Antibody Fv design against the glycine cleavage system H-like protein of Streptococcus

Target sequence: MAKVANSLLITKEDNLYRISMTPELQDVLGNIAYIDFTEEDNIDVDDSLLNLESSKAVMELTSPLAGTIVSRNDEASANPDLLNQTDASKNWIVLLDNVDQAAFDALDNAKN

Starting Fv, with heavy (HC) and light (LC) chains each numbered sequentially: VH: QVQLQESGPGLVKPSQTLSLTCSFSGFRRSISSFILGWIRQPSGKGLEWLAYILPSDRKYYNPSLKSRLTISKDTSKNQVSLKITSVTAADTAVYFCARTVDGYFAYWGQGTLVTVSS VL: DIQMTQSTSSLSASVGDRVTITCRASQRLNNFLAWYQQKPGKAVKLLIYYASELRSGVPSRFSGSGSGTDYTLTISSLQQEDFATYFCQQAIELPPTFGQGTKLEIK

The two are predicted to dock like this:
Amino acid sequence: MAKVANSLLITKEDNLYRISMTPELQDVLGNIAYIDFTEEDNIDVDDSLLNLESSKAVMELTSPLAGTIVSRNDEASANPDLLNQTDASKNWIVLLDNVDQAAFDALDNAKN
Amino acid sequence: QVQLQESGPGLVKPSQTLSLTCSFSGFRRSISSFILGWIRQPSGKGLEWLAYILPSDRKYYNPSLKSRLTISKDTSKNQVSLKITSVTAADTAVYFCARTVDGYFAYWGQGTLVTVSS
Amino acid sequence: DIQMTQSTSSLSASVGDRVTITCRASQRLNNFLAWYQQKPGKAVKLLIYYASELRSGVPSRFSGSGSGTDYTLTISSLQQEDFATYFCQQAIELPPTFGQGTKLEIK
């Protein structure tokens, strides 16, 4: 079950919600050089998830969902090019807990 | 309620340095996690992006003005500042501060007019 | 730099009218485009992001459409408070660039 919001991919995995890069966002950004995750665990809709800098752009990426960050892709802090990859095990950003299912269900469906 | 408020000198003489400050209030989070910037609009003309400052303290400037611009922030005061050196009449504009989110300017101040005149 | 062009600088309309404002980019944007509303002395307001996504709190009479290089903002039934200047912005690369604006005036 996959949703798209804020140019990010959101998938439900058991009781957790995974937020990942989309091909569209990766294409806009190009080569990602720096990322900086939020230190906040409890987030609301539109709170910052990370800041990133790439060859083409700088972006503050925000969460389309409220919840609690239970895991961050910390490997990407040292190796930002992981976020440029198509492999879902590499290009994820955070895992959220305590997400309202109705809020997730209201997001637009991802193509495919 | 989120508010960004610009403060500037109103009138600046040619060749002087223009200094602007933007105060942020109403956000649940400190500005230390935000990408903040400045945009200007000369009278009757389009908007021109000037600068960004990142949480990392890295800075990006419009190449057309880069040698004259300095952006800085004071996270303890929730403030961002911009300086423009060696101003001319071409620098007369309304100056806006803003926060960019997902590449879009989601939050703007109401703007402050700065006039460069003898 | 990506050039953003709004071919109409001023447009007259009446309350209740359907209004369209166009924006053209010098290269494809992959829908990374925003629309803003500007009123004198007021903070600029983000209306539409990602070409067609309505920002929370923006009335549903506003909509965005388009793809590639050509984008449109539509106001389905113009209200008194909608008389303002509207401009687009590309969010695909630095420097961020804006259309010159379309001023919507009361007829």
């Amino acid at each position: 079950m996959a949703k798209v919001a804020n140019s990010l991919l959101i998938t439900k995995e058991d009781n957790l919600y995974r937020i990942s890069m989309t091909p569209e966002l990766q294409d806009v950004l190009g080569n990602i050089a720096y990322i900086d995750f939020t230190e906040e665990d409890n987030i609301d809709v539109d709170d910052s998830l990370l800041n990133l800098e790439s060859s083409k752009a700088v972006m503050e990426l925000t969460s389309p969902l409220a919840g609690t960050i239970v895991s961050r892709n910390d490997e990407a802090s040292a190796n930002p090019d992981l976020l440029n990859q198509t492999d879902a095990s590499k290009n994820w950003i955070v895992l959220l807990d305590n997400v309202d299912q109705a809020a997730f269900d209201a997001l637009d469906n991802a193509k495919n | 309620q989120v508010q960004l408020q610009e403060s500037g000198p109103g009138l600046v003489k040619p060749s002087q340095t223009l200094s602007l400050t933007c105060s942020f209030s109403g956000f649940r989070r400190s500005i230390s996690s935000f990408i903040l910037g400045w945009i200007r609009q000369p009278s009757g003309k389009g908007l021109e992006w000037l600068a960004y400052i990142l949480p990392s303290d890295r800075k990006y400037y419009n190449p057309s003005l880069k040698s004259r611009l300095t952006i800085s922030k004071d996270t303890s005061k929730n403030q961002v500042s911009l300086k423009i050196t060696s101003v001319t009449a071409a620098d007369t504009a309304v100056y806006f501060c803003a926060r960019t989110v997902d590449g879009y300017f989601a939050y703007w101040g109401q703007g402050t007019l700065v006039t460069v005149s003898s | 730099d990506i050039q953003m062009t709004q071919s109409t600088s001023s447009l007259s309309a009446s309350v209740g009218d359907r209004v369209t404002i166009t924006c053209r980019a010098s290269q494809r944007l992959n829908n990374f485009l925003a629309w803003y509303q500007q009123k004198p002395g007021k903070a600029v307001k983000l209306l539409i992001y990602y070409a067609s996504e309505l920002r929370s709190g923006v009335p549903s009479r506003f909509s965005g459409s388009g793809s590639g290089t050509d984008y449109t903002l539509t106001i389905s039934s113009l209200q008194q408070e909608d008389f303002a200047t509207y401009f687009c912005q590309q969010a695909i690369e630095l420097p961020p660039t804006f259309g010159q604006g379309t001023k919507l005036e009361i007829k």

Every structure and binding outcome here comes from computation rather than experiment.

1. The first candidate carries LC N30Q and LC I92V. LC N30 hydrogen-bonds to target D27, and LC I92 rests against target V28. The modelled interface improves, and both swaps are kept. The glutamine holds the bond and also reaches target V28, which the valine still touches. That extra reach may explain the gain, though neither swap is tested alone.

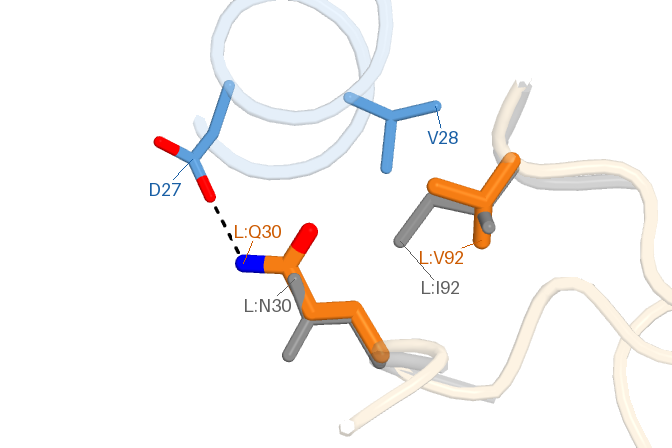
LC I92V and LC N30Q beside target D27 and V28, with old side chains gray, new ones orange and target residues blue. Dashes in these pictures mark polar contacts in a single prediction; the text follows the consensus of the predictions, so the two can differ.

2. HC R99Y replaces an arginine salt-bridged to target E60, and LC E93W a glutamate lying against target K56. This candidate is predicted to bind far more weakly than the best design so far and is dropped. It cannot be placed reliably on the target, so lost charge pairing and added bulk are only possible causes.

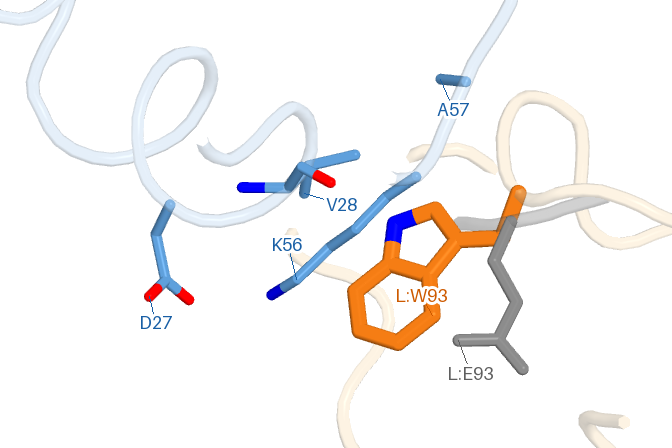
LC E93W with target D27, V28, K56 and A57.

3. LC F32N exchanges a ring that sits against target S7, E24, L25 and V28. The modelled interface deteriorates sharply, so phenylalanine stays. Asparagine reaches only target V28, and LC Q30 loses its bond to target D27. This partly hydrophobic patch probably needs a broad nonpolar face to cover it.

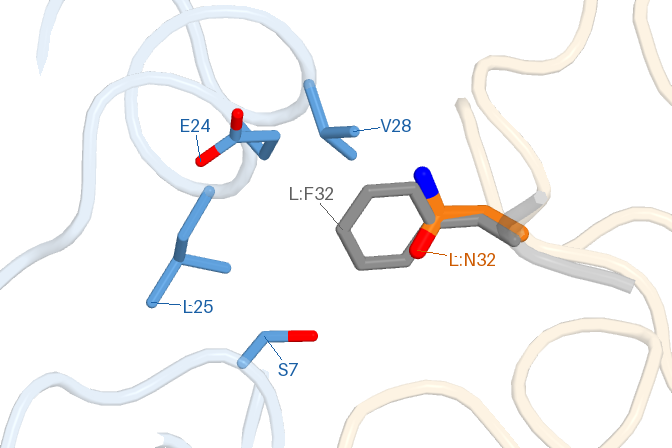
LC F32N with target S7, E24, L25 and V28.

4. Next come HC R58K, HC V101Y and LC V92T. The arginine pairs with target E53 and leans on Y34; the valines touch target T62 and V28, respectively. Predicted binding is about the same, and none is adopted. Lysine keeps the salt bridge but loses the packing, tyrosine adds target E60, and threonine still meets target V28. LC Y50 also picks up target N6, so gains and losses may cancel.

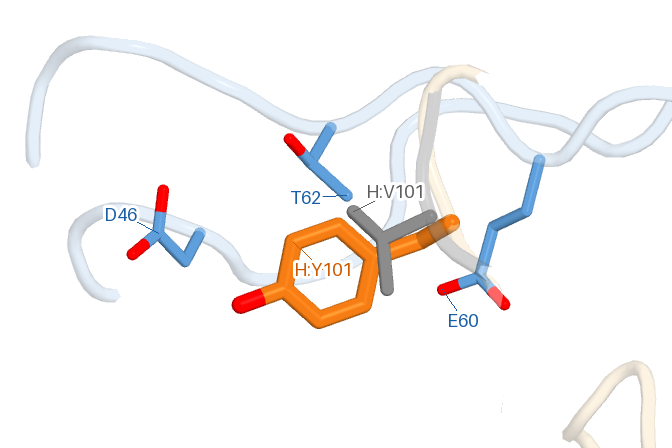
HC V101Y near target D46, E60 and T62.

5. This candidate combines HC R29N, HC Y52L and LC Y49F. The arginine bridges to target E40 and D47 and bonds to the N42 backbone, HC Y52 contacts target V58, and LC Y49 grazes target N6. The set is computed to be unfavorable and is discarded. All the new side chains only skim the target, and HC D102 loses its bonds to target T62. Any of these losses could contribute.

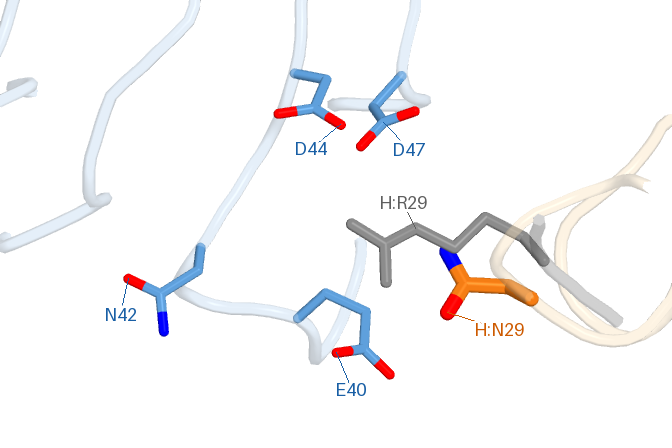
HC R29N with target E40, N42, D44 and D47.

6. HC P55H changes a proline resting on target N51. The candidate is predicted to bind more tightly and becomes the best design so far. Histidine lies against target D36, while its backbone hydrogen-bonds to target N51. Both plausibly matter: the polar ring suits an acidic neighbour, and replacing proline supplies a backbone NH.

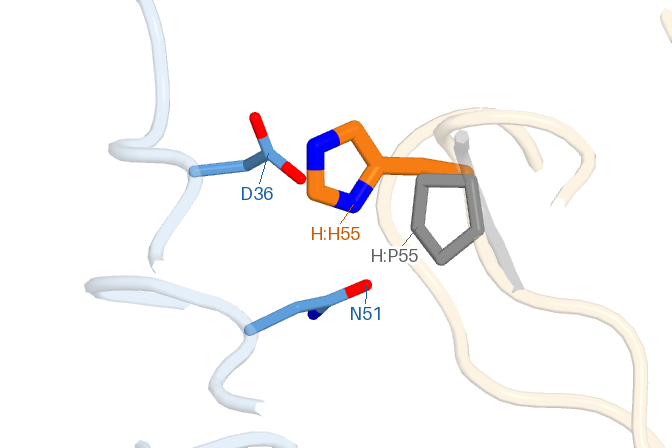
HC P55H beside target D36 and N51.

7. HC T100N, HC D102N and LC L94I arrive together. The threonine brushes target E60, and the aspartate pairs with it backbone to backbone; the leucine pairs likewise with target K56 and touches V58. The modelled interface improves, and all three are carried forward. Those contacts persist, while HC N102 meets target N6 and recovers the T62 bonds that aspartate made in the starting design. Shedding a negative charge near an acidic surface may help, but the credit cannot be divided.

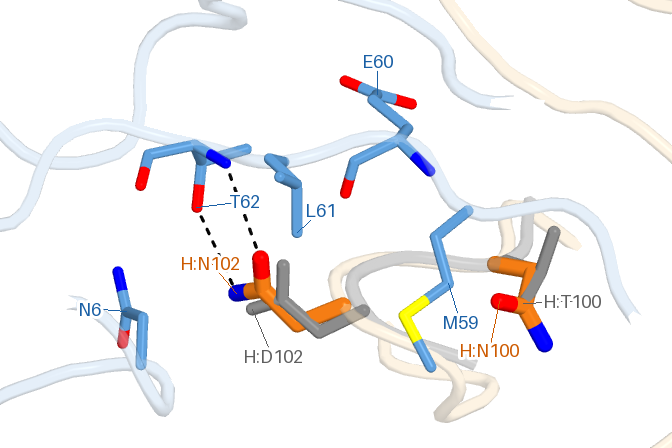
HC D102N and HC T100N with target N6, M59, E60, L61 and T62.

8. HC S33R alters a serine whose backbone bonds to target N51, and HC L54A a leucine covering target E53 and V58. The computed result is essentially level, so neither is kept. Arginine forms a salt bridge with target D36 and reaches F37, T38 and S48, while alanine largely gives up the leucine's packing. One swap may offset the other.

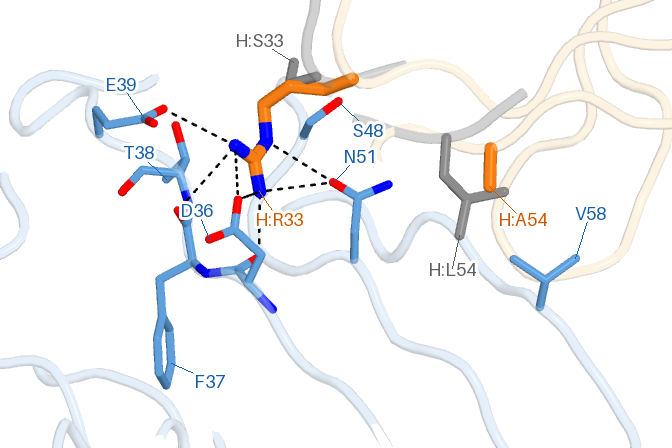
HC S33R and HC L54A with target D36, F37, T38, S48, N51 and V58.

9. The swaps here are HC R29S, LC Q30R and LC I94G. The old residues engage, in turn, target N42 and D47, D27 and V28, and K56 and V58. Together they are expected to hurt, and are left behind. Serine has no lasting contact, arginine gains a salt bridge to target D27 but leaves V28, and glycine keeps only the backbone bond to target K56. Lost packing on the target valines is one plausible cost.

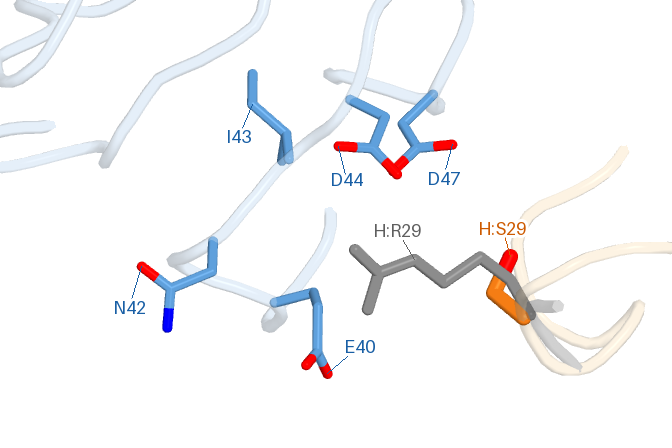
HC R29S near target E40, N42, I43, D44 and D47.

10. HC I35H is paired with HC N100K. The isoleucine nestles among target N51, V58, M59 and E60, while the asparagine scarcely reaches E60. Weaker binding is predicted, and the best design so far stands. Histidine keeps most of the packing and bonds to target N51, and lysine bonds to the target V58 backbone. However, HC S33, H55 and S56 lose backbone bonds to the target, suggesting that the new residues unsettle their neighbours.

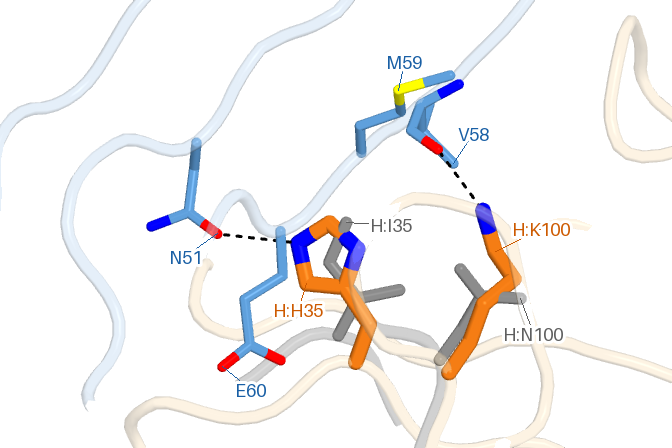
HC I35H and HC N100K with target N51, V58, M59 and E60.

11. HC R99K changes the salt-bridge partner of target E60. The swap is computed to be unfavorable and is not retained. Lysine still makes the bridge, but backbone bonds from HC I35 to target E60 and HC S56 to target D36 disappear. Charge alone seems insufficient; arginine's longer, flat-ended side chain may set the local geometry.

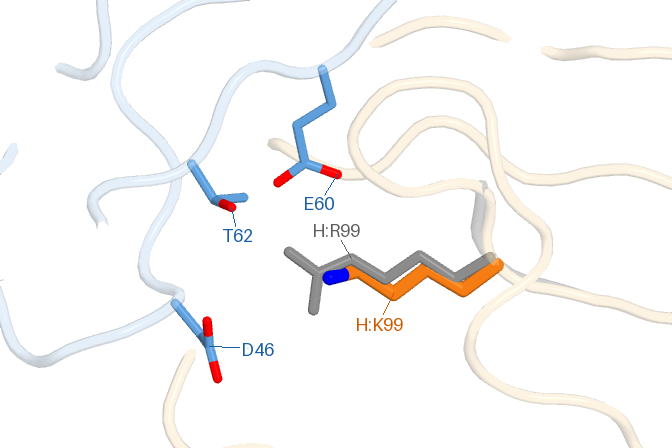
HC R99K with target D46, E60 and T62.

12. HC S56G trims a serine whose backbone bonds to target D36. The modelled interface is about as good as before, and serine stays. Glycine makes no consistent contact, so this bond appears dispensable on its own.

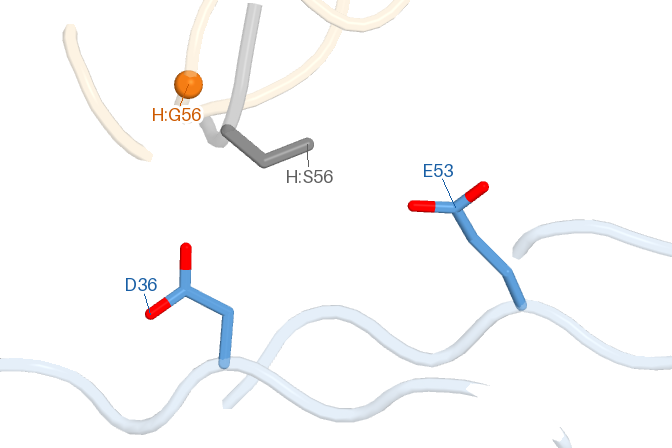
HC S56G near target D36 and E53.

13. HC R29N now comes alone, at an arginine engaging target D47 and the N42 backbone. Predicted binding hardly moves, and the swap is not taken up. Asparagine only grazes target E40 and D47, but HC R28 takes over the backbone bond, perhaps compensating. This hints that the other swaps cost candidate 5 its standing, although the background has since changed.

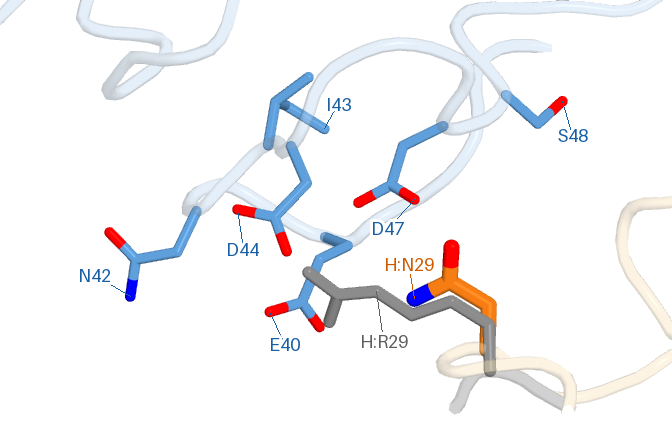
HC R29N with target E40, N42, D44, D47 and S48.

14. HC R28N replaces the neighbouring arginine, which pairs with target D44. The change is computed to be roughly neutral, and arginine remains. Asparagine makes only glancing contact there, so the bridge probably contributes little, as is common where water competes for charges.

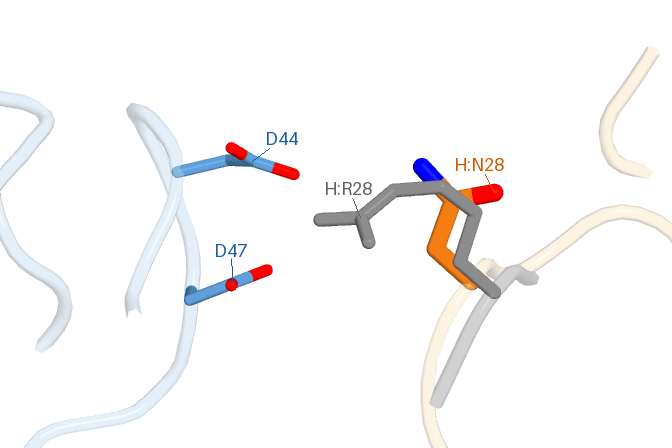
HC R28N beside target D44 and D47.

15. HC S33D, HC Y52T and LC E93M alter residues contacting target N51, V58 and K56, respectively. The modelled interface deteriorates, and the set is dropped. Aspartate keeps the backbone bond and adds target T38 and S48, and methionine still meets K56, but threonine nearly loses V58. As in candidate 5, removing the HC Y52 ring may be costly; so may adding an acid near target D36.

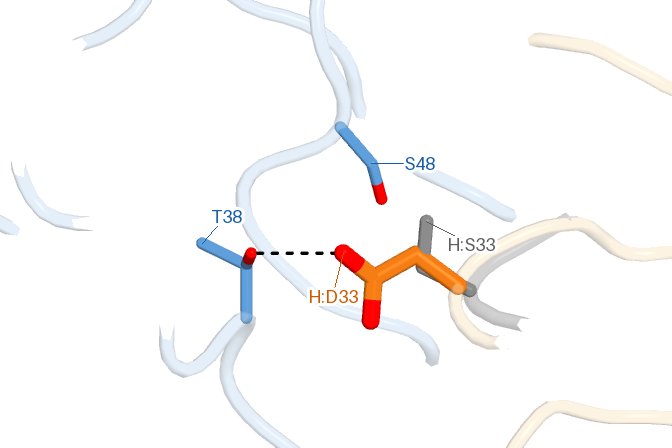
HC S33D with target T38 and S48.

16. HC V101I and LC V92L enlarge the valines touching target T62 and V28, respectively. The candidate is predicted to bind more weakly, so both valines stay. The new residues keep the same partners, and only the contact of LC F32 with target E24 is lost. The contacts do not clearly explain this result.

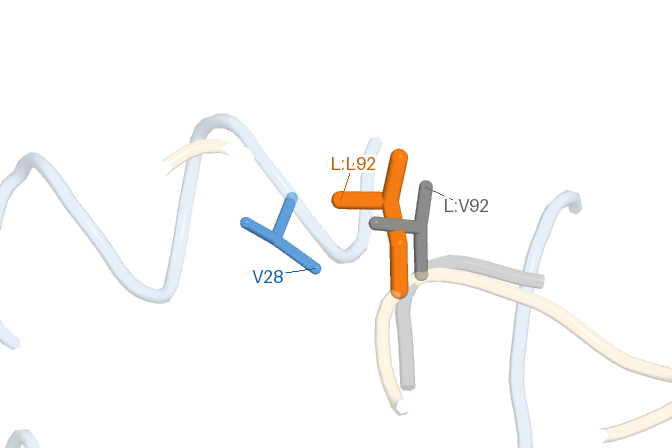
LC V92L beside target V28.

17. HC L54A, HC H55P and HC R58N all fall in one loop. Leucine covers target E53 and V58, histidine bonds to target D36 and N51, and arginine engages target Y34 and E53. The combination is expected to hurt and is set aside. Alanine loses most contact, proline only rests on target N51, and asparagine trades the salt bridge for a hydrogen bond. Undoing the gain of candidate 6 likely contributes.

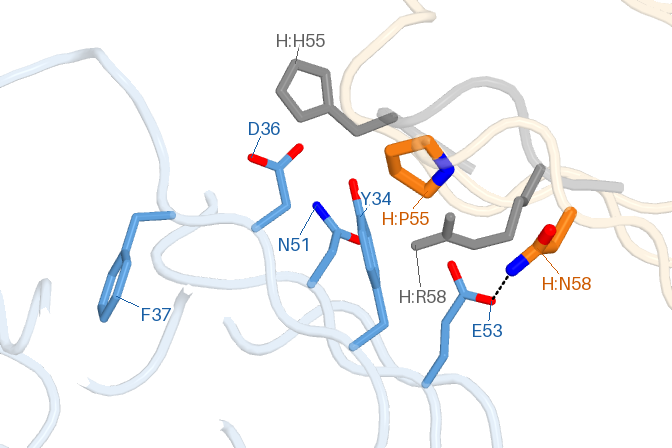
HC H55P and HC R58N with target Y34, D36, F37, N51 and E53.

The best design overall is candidate 7, carrying HC P55H, T100N and D102N with LC N30Q, I92V and L94I. Its interface is modelled with confidence and is computed to be far more favorable than the starting one.

Final sequence: VH: QVQLQESGPGLVKPSQTLSLTCSFSGFRRSISSFILGWIRQPSGKGLEWLAYILHSDRKYYNPSLKSRLTISKDTSKNQVSLKITSVTAADTAVYFCARNVNGYFAYWGQGTLVTVSS VL: DIQMTQSTSSLSASVGDRVTITCRASQRLQNFLAWYQQKPGKAVKLLIYYASELRSGVPSRFSGSGSGTDYTLTISSLQQEDFATYFCQQAVEIPPTFGQGTKLEIK

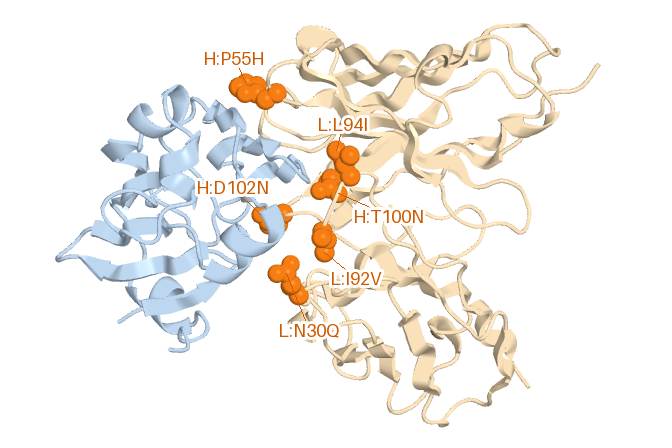
The final complex, with the target pale blue, the binder pale orange and side chains that differ from the start as orange spheres.

The predictions favor a binder that covers this acidic target's nonpolar patches and hydrogen-bonds along its strands. That means an aromatic ring at LC 32 over target L25 and V28, flanked by glutamine at LC 30 and compact valine at LC 92. Around target V58, they favor hydrophobic or aromatic side chains at HC 35, HC 52 and LC 94, though the evidence comes from combined swaps. The preferred polar partners are arginine at HC 99 for target E60, histidine at HC 55 for target D36 and N51, and possibly neutral asparagine at HC 102 for target T62.

Either arginine at HC 28 or 29 can singly become asparagine at little predicted cost. The changes to avoid are shrinking LC F32, replacing HC R99 even with lysine, restoring proline at HC 55 and, more tentatively, thinning the packing around target V58.